How does a binder hold on to a surface where greasy side chains sit right beside acids? That is the problem posed by this site on a DUF6876 domain-containing protein from Alphaproteobacteria. Its leucines and aromatic rings offer nonpolar surface to bury, but its aspartates and exposed backbone pay a price if they lose water without gaining a polar partner.

The target sequence is: MNALTKLDHFTGSENWYRHALVQRITYTDGVKYVADEAGAHWLVDIIATNQLEPKVKREEFQVWKLTVADGKGKVVCEDGNDNAVFSQDIDFTDFPEPGITMWLTDGVILLPSEY

The starting design, a 94-residue minibinder, is: SLMDIIFKRFLNNNQSLLKIARLLLKENAEKAVEMSEKEIDDFVEIFIDHLQGYIEYQTNNDPEVIKELTKRLRKVFKKVIKDKIAKLKKELAQ

All structures and binding outcomes here are computed, and none has been measured. The binder meets the target with helices 1 and 3. Each mutant is made from, and compared with, the best design so far, called the reference.

In helix 1 of the binder, Arg9 lies against target Phe92. What does R9P do?

It is expected to reduce affinity, and no reliable bound structure emerges. Proline lacks the backbone NH that a helix needs, so the likely cause is distortion of helix 1.

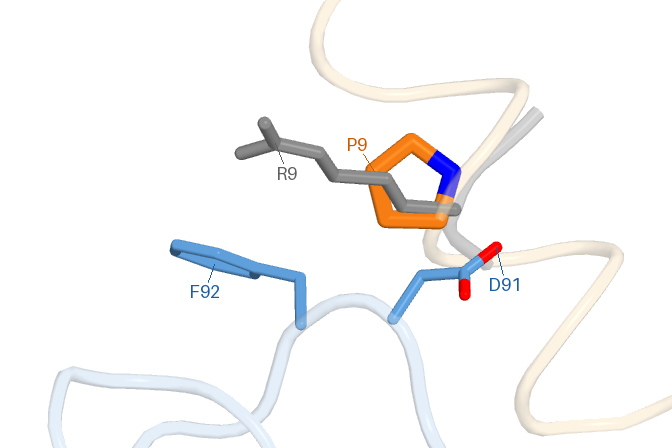
R9P near target Asp91 and Phe92, with the old side chain gray, the new one orange and target residues blue, as in all close-ups. Here and below, any dashes link polar atoms that lie close in one sampled model; the description keeps to bonds found in a majority of the models.

The binder's Phe47, in helix 3, rests on target Leu21. How does F47L fare?

Reduced affinity is expected, and the binder's placement becomes uncertain. Leucine is still hydrophobic, but it probably lacks the reach and broad face with which the ring covers Leu21.

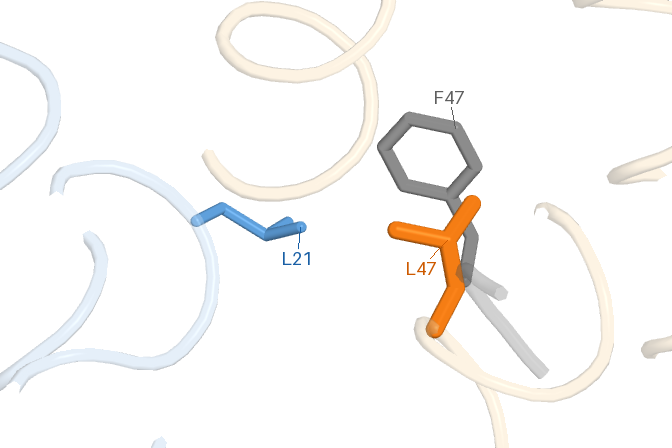
F47L beside target Leu21.

Also in helix 3, binder His50 touches target Leu21 and hydrogen-bonds to target Asp45. What follows from H50Y?

This mutation is expected to reduce affinity. There is no dependable complex to inspect, but tyrosine's longer side chain may carry its hydrogen-bond donor past the spot where histidine meets the acid.

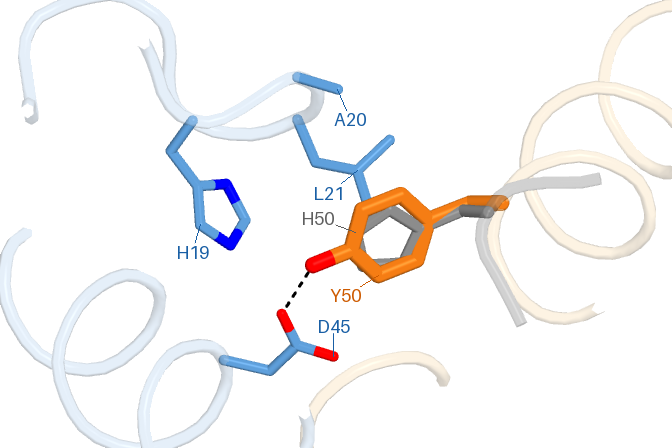
H50Y with target His19, Ala20, Leu21 and Asp45.

Farther along helix 3, binder Tyr57 covers target Ala38, Gly39 and Asp94. What is the effect of Y57A?

The expectation is reduced affinity, with no well-defined binding arrangement. Alanine and glycine leave the target's backbone accessible to a flat ring, and a methyl group presumably cannot cover the same area.

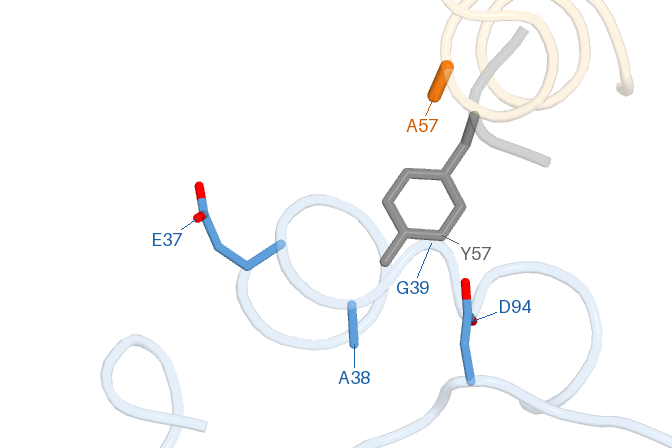
Y57A with target Glu37, Ala38, Gly39 and Asp94.

One turn back, binder Tyr54 contacts target Gly39 and Trp42. How does Y54L compare?

Leucine is expected to reduce affinity, and the starting design remains the reference. The mutant cannot be placed on the target with confidence. A branched, wholly nonpolar side chain may be a poor match for this partly polar patch.

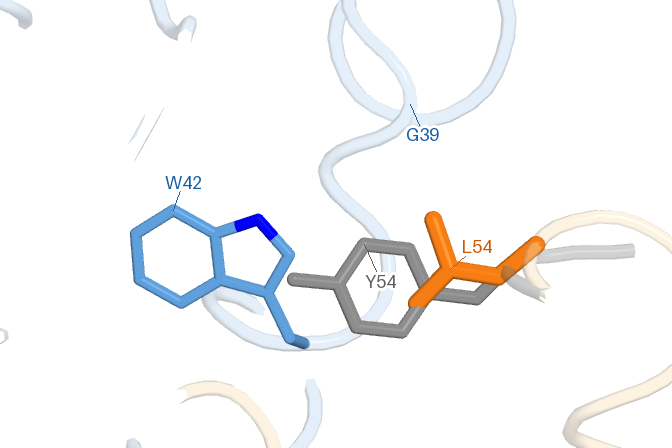
Y54L near target Gly39 and Trp42.

What happens when H50W puts an indole in place of the binder histidine that meets target Leu21 and Asp45?

Affinity is expected to fall, and no convincing complex results. Tryptophan keeps a ring NH, but its fused rings are probably too bulky to present that donor as histidine does.

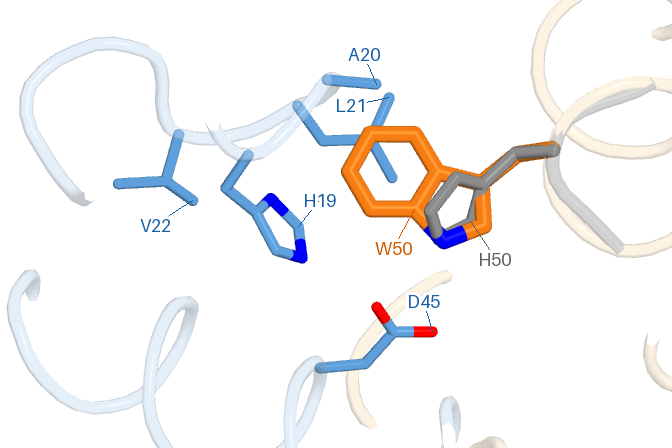
H50W, laid onto the earlier design's pose, with target His19, Ala20, Leu21, Val22 and Asp45.

Y54H places an imidazole where binder Tyr54 touches target Gly39 and Trp42. Which way does predicted affinity move?

The mutation is expected to enhance affinity greatly, and this mutant becomes the reference. His54 sits against target His41 and Trp42 and hydrogen-bonds to target Asp45. Helix 1 gains contacts too: binder Asn12 touches target Asp91 and hydrogen-bonds to its backbone, while binder Ser16 meets target Ile46. A smaller, polar residue may let both helices settle more closely, so the gain need not come from the bond to Asp45.

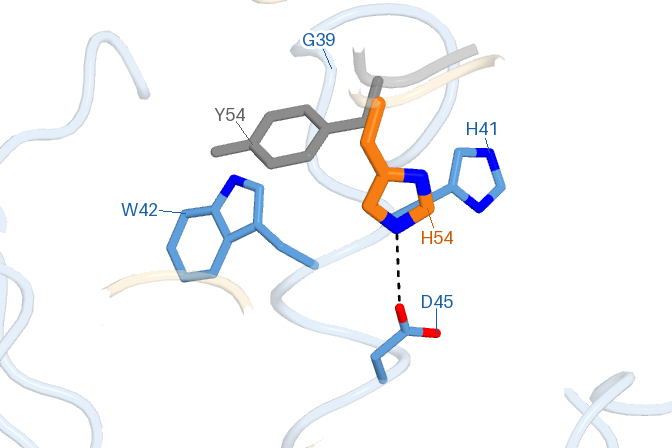
Y54H with target Gly39, His41, Trp42 and Asp45.

Besides covering its patch, binder Tyr57 now hydrogen-bonds to target Asp94 and to the backbone of target Ala38. What does Y57R bring?

A large reduction in affinity is expected. Arg57 forms a salt bridge with Asp94 and touches target Gly39, but gives up Ala38. Elsewhere, binder Arg9 leaves target Phe92, binder Leu17 leaves target Leu21, and the hydrogen bond to the target's Asp91 backbone passes from binder Asn12 to Asn13. Pairing charges apparently cannot replace the ring's fit.

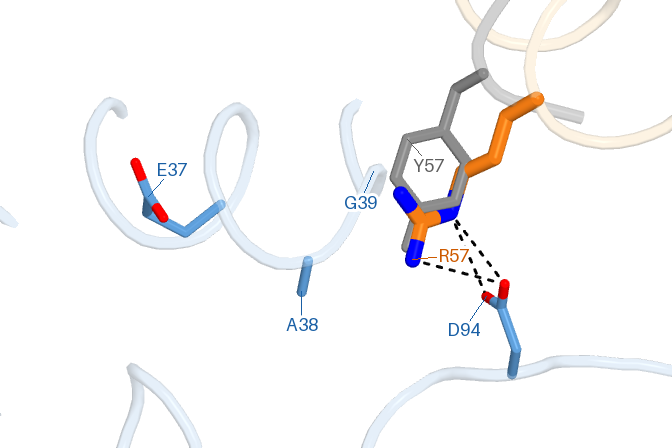
Y57R with target Glu37, Ala38, Gly39 and Asp94.

In helix 1, binder Ile20 leans on target Thr49 and Leu52. What comes of I20L, an exchange of isomers?

It is expected to enhance affinity substantially and joins Y54H in the reference. Leu20 keeps both contacts and also reaches target Leu21 and Val22. Binder Lys19 now touches target Thr49 and hydrogen-bonds to target Asn50, although binder Leu17 loses touch with Leu21. Moving the branch one carbon outward probably lets the side chain span the hydrophobic space between the target's helix and loop.

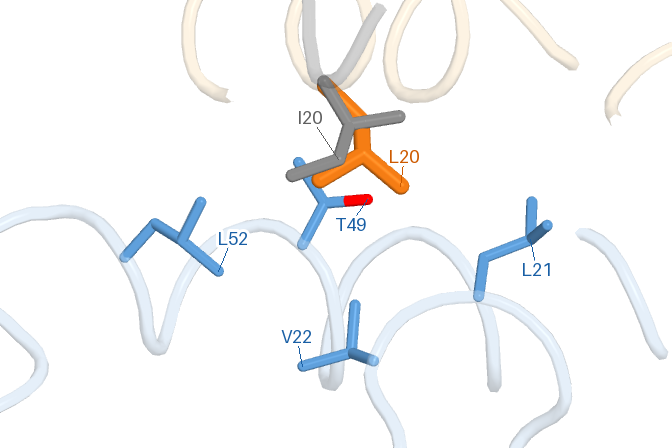
I20L among target Leu21, Val22, Thr49 and Leu52.

Binder Leu17, in helix 1, lies against target Asp45. How does L17K fare?

Lysine is expected to reduce affinity sharply, and the bound arrangement is no longer well defined. An adjacent acid does not guarantee a useful salt bridge. Asp45 already has binder His50 and His54 as partners, and burying a charged amine there may cost more in lost hydration than it returns.

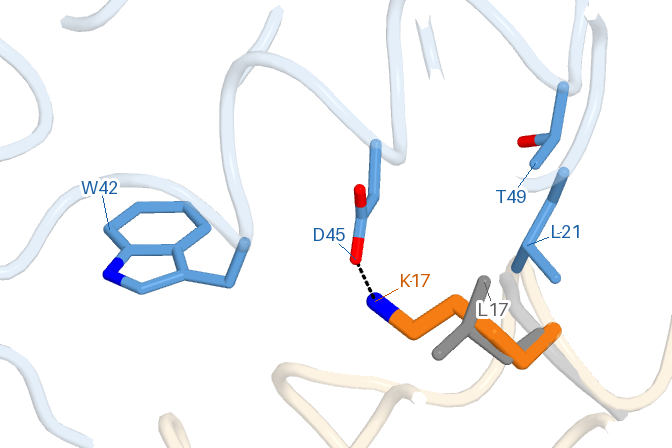
L17K with target Leu21, Trp42, Asp45 and Thr49.

What if L17M replaces that same leucine beside target Asp45?

Enhanced affinity is expected, and the mutation is carried forward. Met17 also lies against Asp45, so the contacts alone do not explain the gain. Its flexible, uncharged chain may simply fit the space more comfortably.

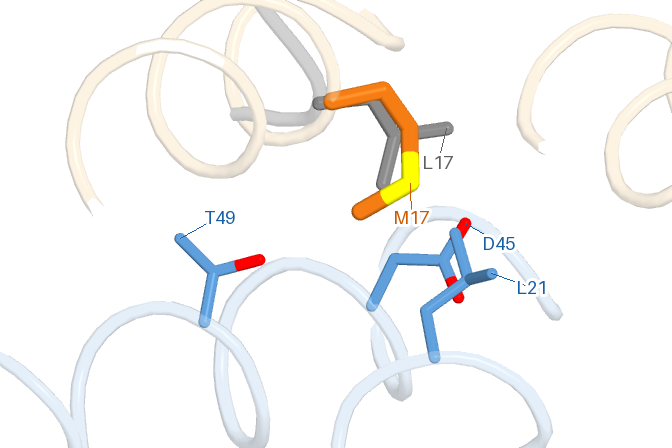
L17M with target Leu21, Asp45 and Thr49.

Asn13, in the binder's helix 1, hydrogen-bonds to the backbone of target Phe92. What does lengthening it with N13Q do?

Affinity is expected to stay about the same, and the reference keeps asparagine. Gln13 loses the backbone bond and rests on target Trp42 instead, so one interaction may offset the other.

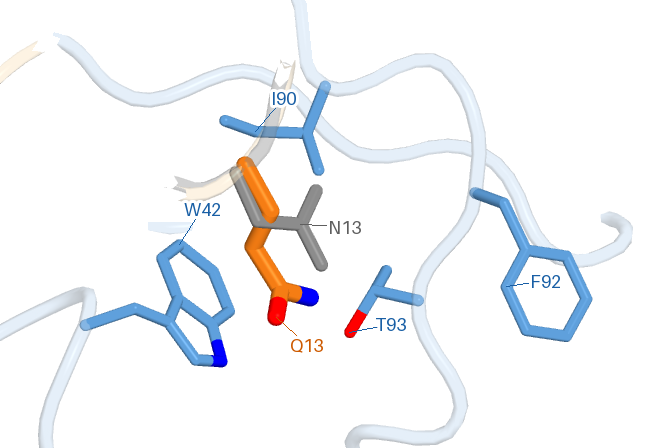
N13Q with target Trp42, Ile90, Phe92 and Thr93.

R9I removes the charge where binder Arg9 meets target Phe92. What is the result?

Little change in affinity is expected, and Arg9 stays. Ile9 still touches Phe92, which suggests that this contact needs only some hydrocarbon surface on an intact helix.

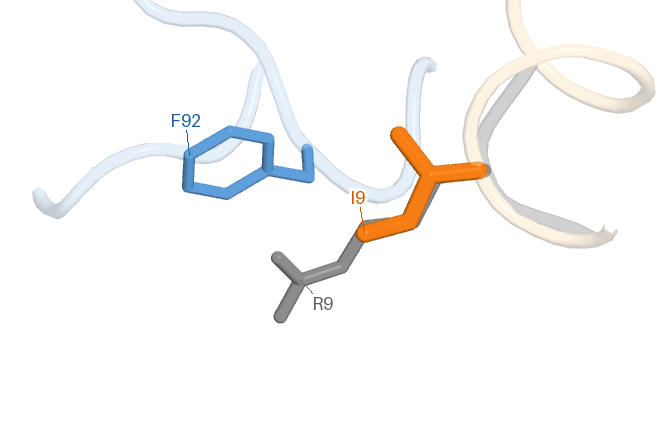
R9I beside target Phe92.

Binder Ser16, in helix 1, sits against target Ile46 and Thr49, and its backbone hydrogen-bonds to Thr49. How does S16M compare?

The mutation is expected to reduce affinity. Met16 touches both residues and adds target Phe86, but binder Lys19 loses its contacts with target Thr49, Asn50 and Glu53. The larger side chain may wedge the next turn of the helix away from the target.

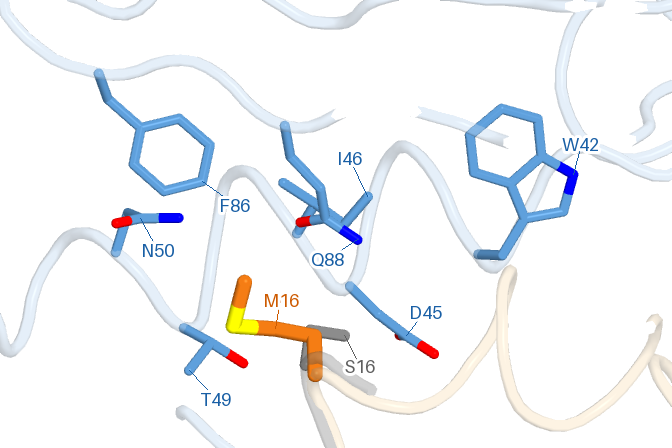
S16M with target Trp42, Asp45, Ile46, Thr49, Asn50, Phe86 and Gln88.

Binder His54 contacts target His41 and Trp42 and hydrogen-bonds to target Asp45. What follows from H54S?

Expected affinity is essentially unchanged, and histidine is retained. Ser54 only grazes His41, so histidine's contacts appear dispensable in this reference. Taken with tyrosine and leucine, this suggests that modest size and polarity matter more here than any particular bond.

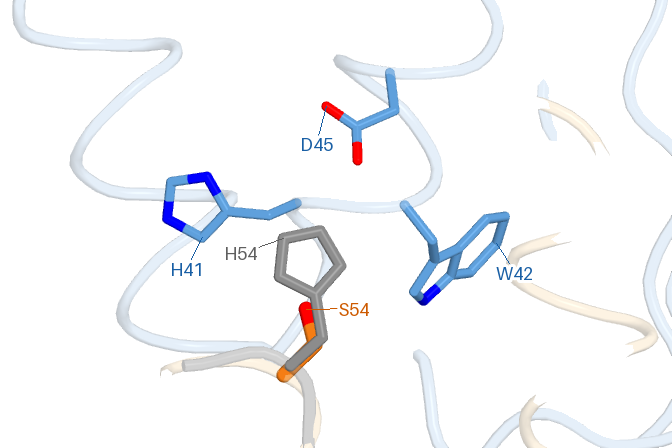
H54S with target His41, Trp42 and Asp45.

Binder Tyr57 covers target Ala38, Gly39 and Asp94, with hydrogen bonds to the Ala38 backbone and to Asp94. What does Y57S do?

Serine is expected to reduce affinity. It makes no lasting contact with the target, probably because its hydroxyl sits too close to the binder's backbone to reach across.

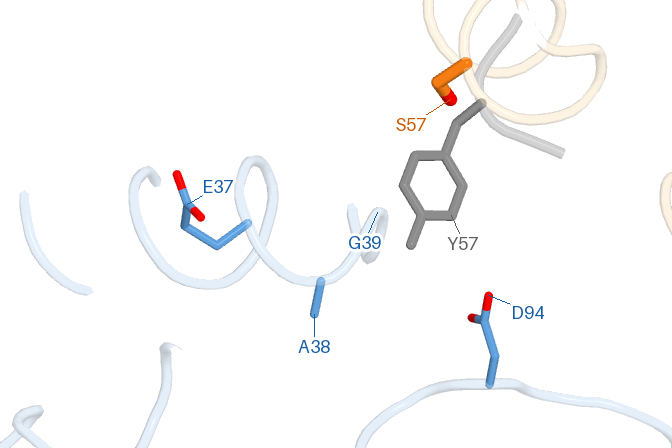
Y57S with target Glu37, Ala38, Gly39 and Asp94.

H50R introduces a positive charge where binder His50 touches target Leu21 and hydrogen-bonds to target Asp45. How does it fare?

Affinity is expected to drop steeply. Arg50 keeps the Leu21 contact and forms a salt bridge with Asp45, but binder Asn12 loses its bond to the target's Asp91 backbone, and binder Tyr57 no longer rests on target Ala38. Making room for the long side chain probably shifts both helices.

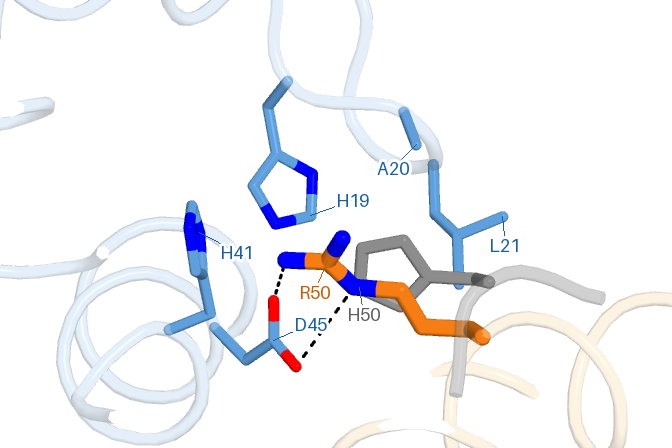
H50R with target His19, Ala20, Leu21, His41 and Asp45.

What happens when Y57K puts a flexible amine in place of the binder ring lying over target Ala38, Gly39 and Asp94?

This is expected to reduce affinity markedly. Lys57 touches Gly39 and hydrogen-bonds to the backbone of target Asp36. Binder Leu24 and Glu27 gain contact with target Leu52, while binder Asn12 and Asn13 lose their hydrogen bonds to target Asp91 and Phe92. The pattern suggests that the binder rocks away from that loop.

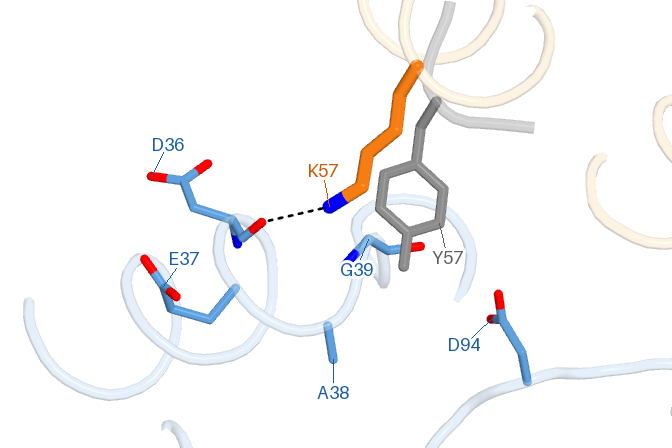
Y57K with target Asp36, Glu37, Ala38, Gly39 and Asp94.

The best design overall carries Y54H, I20L and L17M. Together they are expected to enhance affinity greatly over the start, and the interface is predicted with confidence.

Its sequence is: SLMDIIFKRFLNNNQSMLKLARLLLKENAEKAVEMSEKEIDDFVEIFIDHLQGHIEYQTNNDPEVIKELTKRLRKVFKKVIKDKIAKLKKELAQ

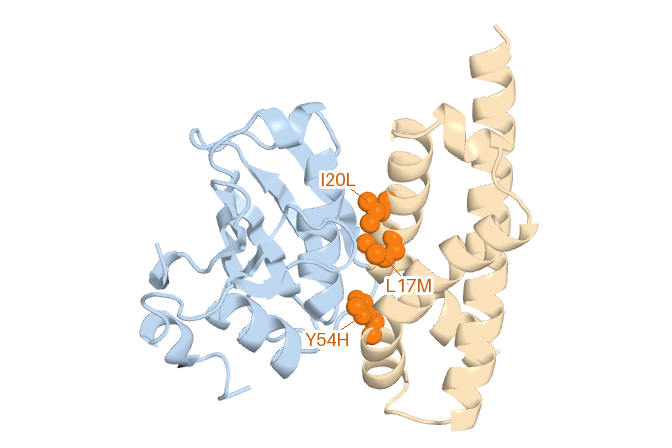
The whole final complex, with the target pale blue, the binder pale orange and the side chains that differ from the start as orange spheres.

The predictions favor a binder that covers this target's nonpolar patches closely and meets its acids with well-fitting hydrogen-bond donors. On helix 3, the interface rests on Phe47 against target Leu21, a compact His50 between target Leu21 and Asp45, and Tyr57, whose ring and hydroxyl suit target Ala38, Gly39 and Asp94. Binder position 54 does best with a modest polar residue, either histidine or serine.

On helix 1, the predictions favor leucine at 20 to span target Leu21, Val22, Thr49 and Leu52, methionine at 17, and a small residue at 16 that leaves binder Lys19 within reach of target Asn50 and Glu53. Binder Asn12 and Asn13 hydrogen-bond to the target's loop at Asp91 and Phe92, although position 13 accepts glutamine, just as position 9 accepts isoleucine.

The changes to avoid in the binder are proline at 9, extra bulk at 16 or 50, leucine at 54, and loss of the ring at 47 or 57. Above all, the target's aspartates are no reason to add positive charge: lysine at 17, arginine at 50 and either one at 57 are all expected to reduce affinity greatly, even where a salt bridge forms.